# Side-chain replacements in a minibinder against glutathione-dependent formaldehyde-activating enzyme

This site on glutathione-dependent formaldehyde-activating enzyme poses a problem of mixed chemistry. Basic and acidic side chains lie among small nonpolar surfaces, spread over helices, strands and loops, so a binder has to pair with charges of both signs while fitting the uncharged parts. The binder examined here was a helical minibinder of 83 residues.

Target sequence: MSQEEEKERTSALADLSSSTTGSGRHWKGSCLCGKIRYRVKSLASTKMAHCHCTDCRKFHGSAFSTFGETTTLEWIDRDEARKHLQTYVATNGSKRQFCRNCGSSLTFASSNADPGYIEFALATLDEASDGSTVVEPDAHVFVDSKVPWLNIDNDGLPKHARGRA

Starting binder sequence: QSPEEMSFPEFANYFQDKYGIPPAKLNEESIARLQQEAQQQAAELKKLADKGDERAAVRLEIIRTYLAHLSLFREKMLAYAAQ

All structures and binding outcomes described here were computed, and none was measured. A script chose the replacements, which always refer to binder positions. Each candidate was made from and compared with the baseline, the best design up to that point.

## Helices 1 and 3 across the site

The first candidate combined Y19S, V58S and Y66D, and gave a large predicted loss. In the baseline, binder Y19 and Y66 both rested against target P115, with Y19 also covering target G116, while binder V58 met target A14. Small polar side chains probably covered these surfaces poorly. The candidate could not be placed reliably on the target, so its own contacts were unknown.

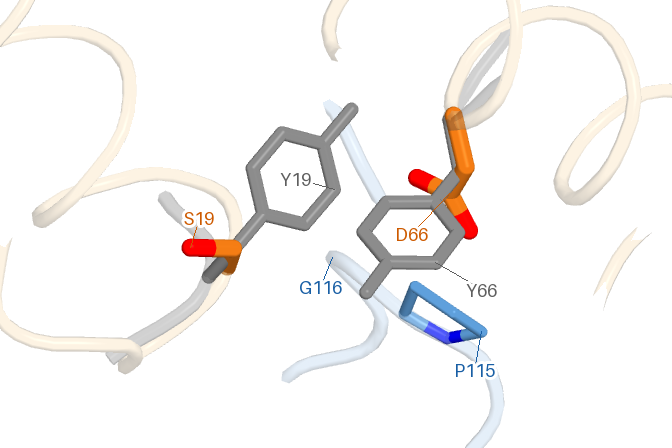
Y66D and Y19S are laid onto the baseline pose near target P115 and G116, with old side chains in gray, new ones in orange and target residues in blue. Dashes in these pictures mark polar contacts in a single prediction; the text goes by what most predictions agree on, which may be fewer bonds.

Q16G, K18R and I62M together also produced a large predicted loss. Binder Q16 had only grazed target R82, K18 had hydrogen-bonded to the backbone of target T71, and I62 had packed against that threonine. Glycine tends to destabilize helices, and the other replacements changed reach and shape, but without a dependable pose none could be singled out.

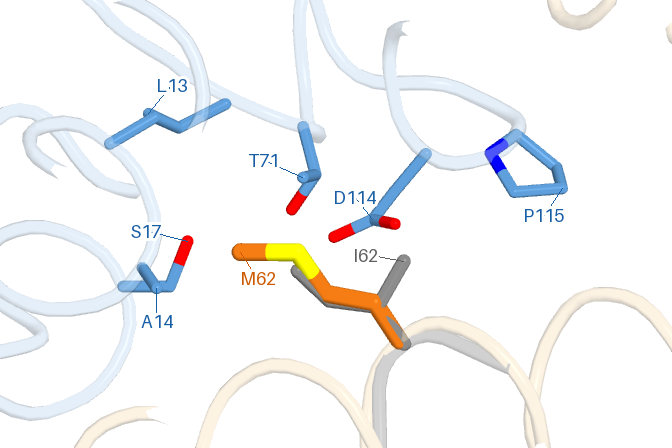
I62M is laid onto the baseline pose among target A14, S17, T71, D114 and P115.

With Q16S, D17N and I63R, the predicted loss was again large. Binder D17 had lain against target W75 and formed salt bridges with target R78 and R82, which neutral asparagine could not reproduce. Arginine also brought a charge to where binder I63 had touched target P115. The binding mode was left unresolved.

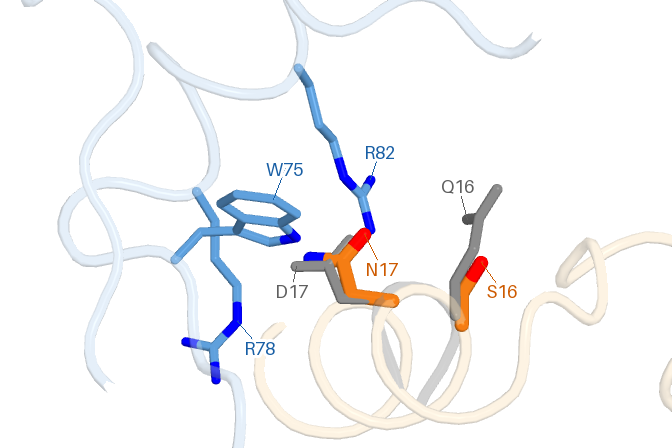
D17N and Q16S are overlaid on the baseline pose beside target W75, R78 and R82.

The combination of N13L, Y19I and V58I led to a large predicted loss. Binder N13 had hydrogen-bonded with target R82, which a leucine side chain cannot do. Isoleucine exchanged the flat ring at binder position 19 for a branched shape and added bulk at 58. No trustworthy pose emerged, although all the new residues were hydrophobic.

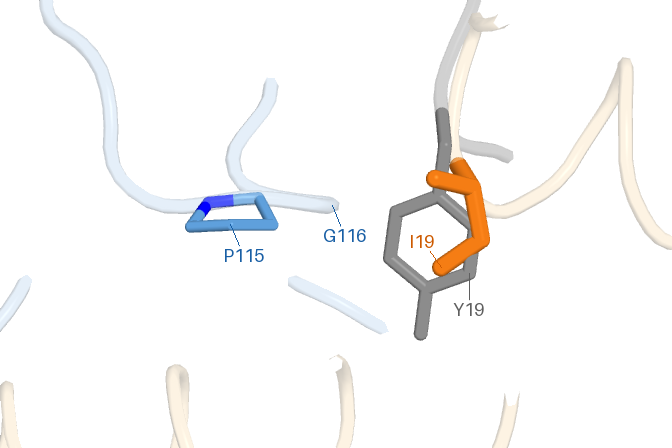
Y19I is laid onto the baseline pose next to target P115 and G116.

Y14L, K18R and I62F came next, with a large predicted loss and an uncertain placement. The ring of binder Y14 had leaned on target R78. This candidate removed that ring, altered the hydrogen-bond donor facing the backbone of target T71, and enlarged binder residue 62. Any of these changes could have disturbed the fit.

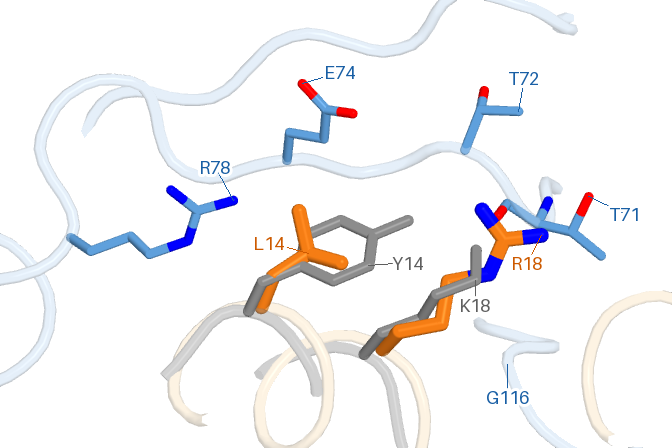
K18R and Y14L are shown on the baseline pose with target T71, E74, R78 and G116.

For Y14V, D17E and Y19E, the result was a large predicted loss, again without a credible pose. Glutamate kept the charge at binder position 17 but lengthened its reach toward the target arginines. The rings that had met target R78 and P115 were both removed, so the longer acid could not be judged separately.

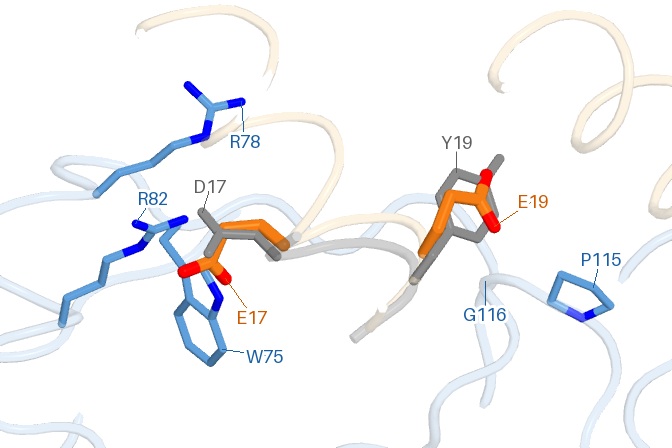
D17E and Y19E are overlaid on the baseline pose near target W75, R78, R82, P115 and G116.

A candidate carrying N13H, K18M and R59D showed a large predicted loss. Binder R59 had packed against target A14 and paired with target D114, so aspartate there would be expected to meet a like charge. Methionine could not donate the hydrogen bond made by binder K18, and histidine altered the partner of target R82. No reliable pose was available to test these explanations.

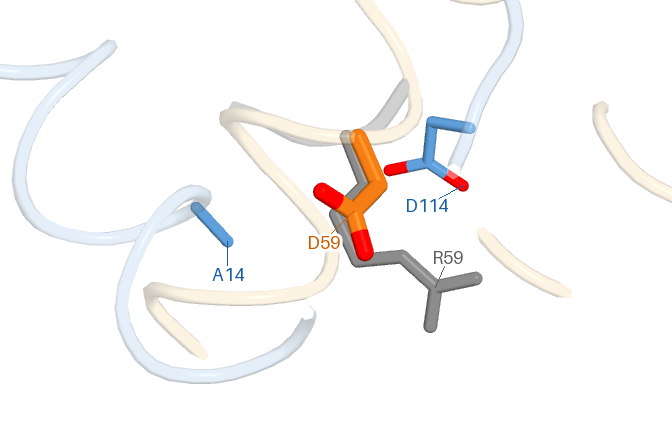
R59D is laid onto the baseline pose beside target A14 and D114.

The single replacement I62Y caused a large predicted loss. Binder I62 had fitted against target T71, and with tyrosine the complex had no well-defined arrangement. A plausible inference was that this position had little room for a longer or bulkier side chain, consistent with the earlier candidates containing methionine or phenylalanine there.

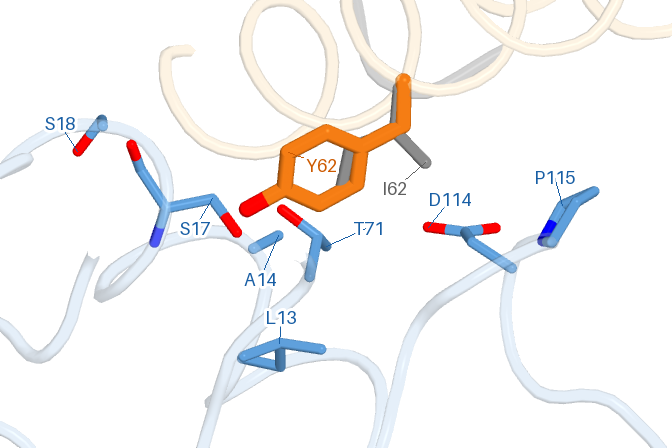
I62Y is shown on the baseline pose among target L13, A14, S17, T71, D114 and P115.

N13G, D17K and Y19F jointly brought a large predicted loss, and the pose was indeterminate. Lysine put a positive charge where binder D17 had paired with target R78 and R82, making repulsion a likely contributor. Glycine removed another side chain facing target R82. The effect of deleting the hydroxyl of binder Y19 could not be separated from these changes.

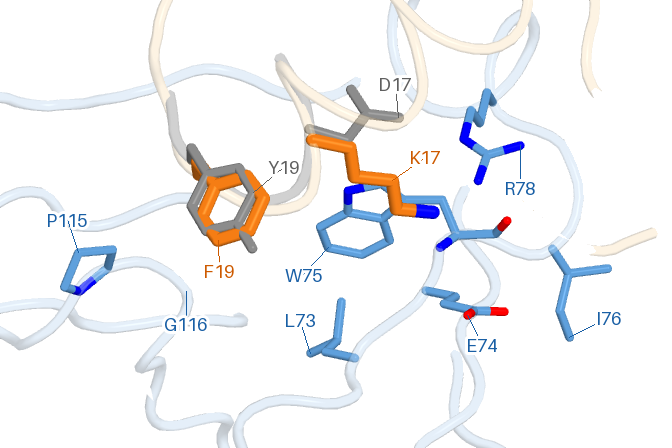
Y19F and D17K are laid onto the baseline pose near target W75, R78, P115 and G116.

Introducing Y14E, V58Y and R59Y resulted in a large predicted loss, with no convincing placement. Glutamate might have paired with target R78, but the accompanying tyrosines could have crowded target A14, and the one at binder position 59 could not form a salt bridge with target D114.

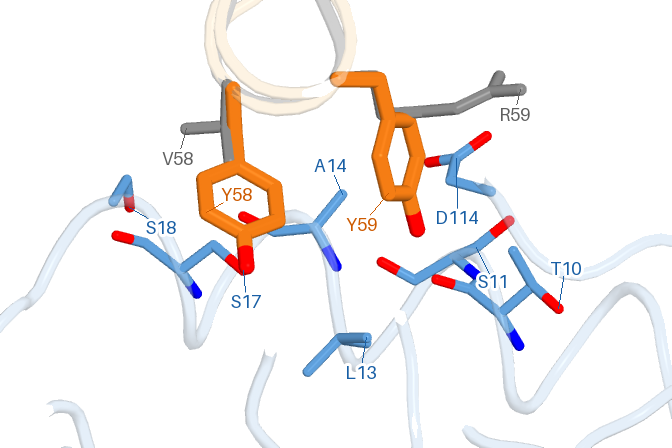
R59Y and V58Y are overlaid on the baseline pose near target A14, S17 and D114.

## Helix 3 beside target D114 and P115

R59K alone gave a clear predicted loss. Lysine kept the salt bridge and packing with target D114 but lost the contact with target A14. The pose shifted, and binder I62 came against target P115. Positive charge was therefore not the whole requirement, and the longer reach and broad guanidinium group of arginine may have suited the geometry better.

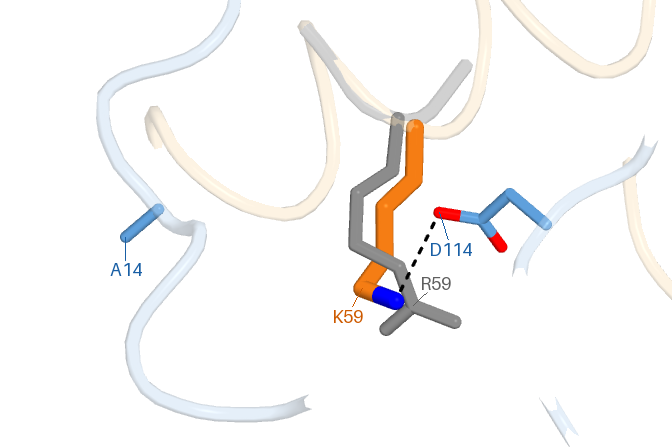
R59K is shown with target A14 and D114.

I63Y, also made alone, gave a clear predicted gain. Isoleucine had touched only target P115, whereas tyrosine kept that contact, packed against target D114 and hydrogen-bonded to it. A ring bearing a hydroxyl appeared well suited to a proline next to an aspartate. Elsewhere, binder I62 gained contact with target P115 and binder V58 left target A14. This candidate became the baseline, carrying Y63 forward.

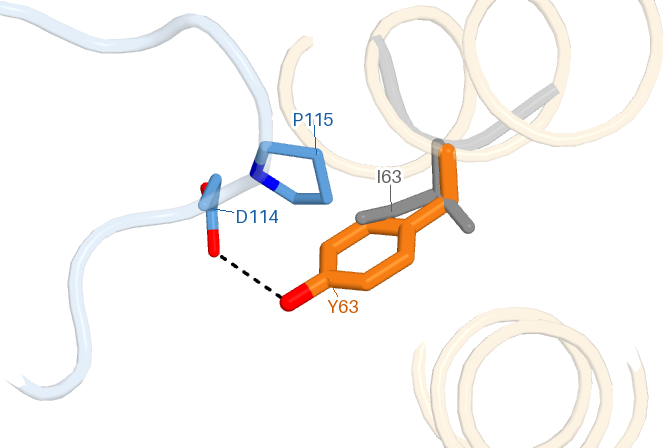
I63Y is shown beside target D114 and P115, with the earlier binder laid onto the new pose.

## The loop after helix 1 and the neighboring helices

Y14F, Q16E and G20L together yielded a clear predicted gain. Binder Q16 had merely brushed target R82, and E16 formed a salt bridge with it. In the binder loop, G20 had made no lasting contact, but L20 packed against target K95 and engaged it through a backbone hydrogen bond. Leucine can lie along the nonpolar stem of a lysine. Binder residue 14 touched target R78 only lightly, both before and after. The new contacts plausibly explained the gain, although the pose also moved and no replacement was tested alone. All three entered the baseline.

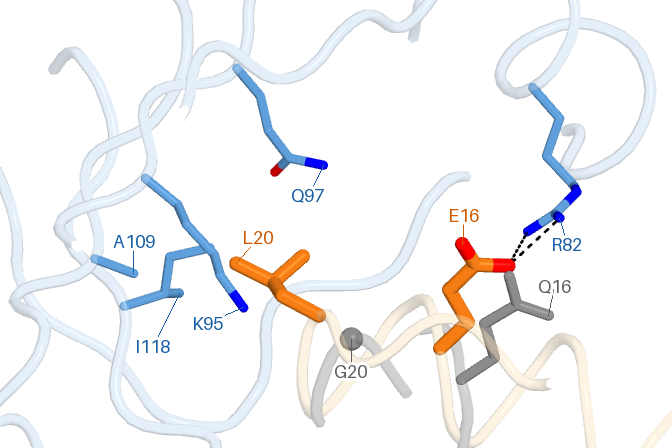
G20L and Q16E are shown with target R82, K95, Q97, A109 and I118.

E54S, R55M and R59Y produced a large predicted loss. In this baseline, binder R55 formed a salt bridge with target D15, and methionine made no persistent contact in its place. Tyrosine at binder position 59 still touched target D114 but could not pair with its charge. Serine gave up only the marginal contact of binder E54 with target S17. The pose shifted, and the removal of the salt bridges was the likeliest cause of the loss.

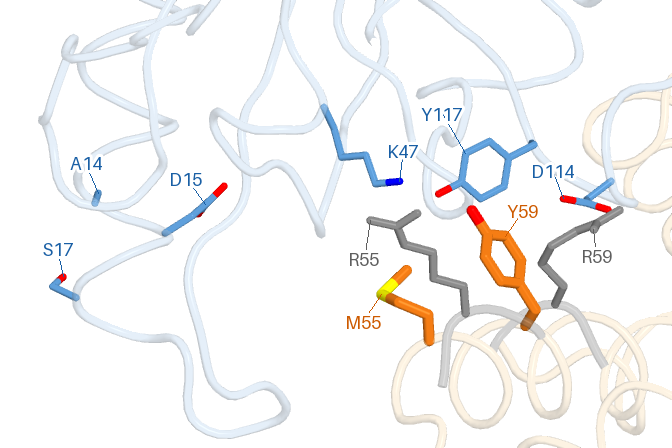
R59Y and R55M are shown near target A14, D15, S17 and D114.

F14W, L34R and Y63R left predicted binding essentially unchanged. Binder W14 packed more fully against target R78 than phenylalanine had, while position 34 in helix 2 made no sustained contact with either side chain. Binder R63 formed a salt bridge with target D114 in place of the tyrosine hydrogen bond, but lost target P115. These effects may have offset one another, and the baseline was retained. Arginine at 63 was thus tolerated in this setting, which cautioned against blaming it for the earlier loss with I63R.

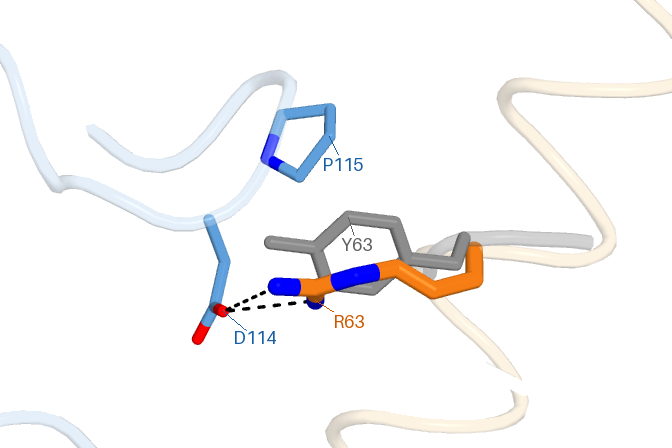
Y63R is shown with target D114 and P115.

## The interface as a whole

The best design carried Y14F, Q16E, G20L and I63Y. It showed a large predicted gain over the starting binder, and its interface was modelled with confidence.

Final binder sequence: QSPEEMSFPEFANFFEDKYLIPPAKLNEESIARLQQEAQQQAAELKKLADKGDERAAVRLEIYRTYLAHLSLFREKMLAYAAQ

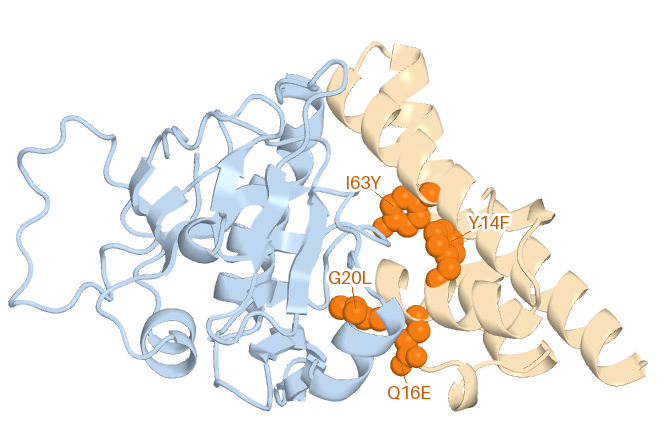
The whole final complex is shown with the target in pale blue, the binder in pale orange and the side chains that differ from the start as orange spheres.

The predictions favored a binder with acids on helix 1 and bases on helix 3. Binder E16 paired with target R82, and D17 with target R78 and R82. Binder R55 paired with target D15, and R59 with target D114, where arginine was preferred to lysine.

Target P115 was best served by nonpolar and aromatic packing from binder Y19, I62, Y63 and Y66, with Y63 also hydrogen-bonding to target D114. Around this patch, the favored design had binder K18 as a donor to the backbone of target T71, a compact V58 against target S17, and L20 against target K95.

The predictions argued most directly against tyrosine at binder position 62 and lysine at 59. With less certainty, because the replacements came in groups, they also argued against removing or reversing the charges at 17, 55 and 59, or stripping the rings from 19 and 66.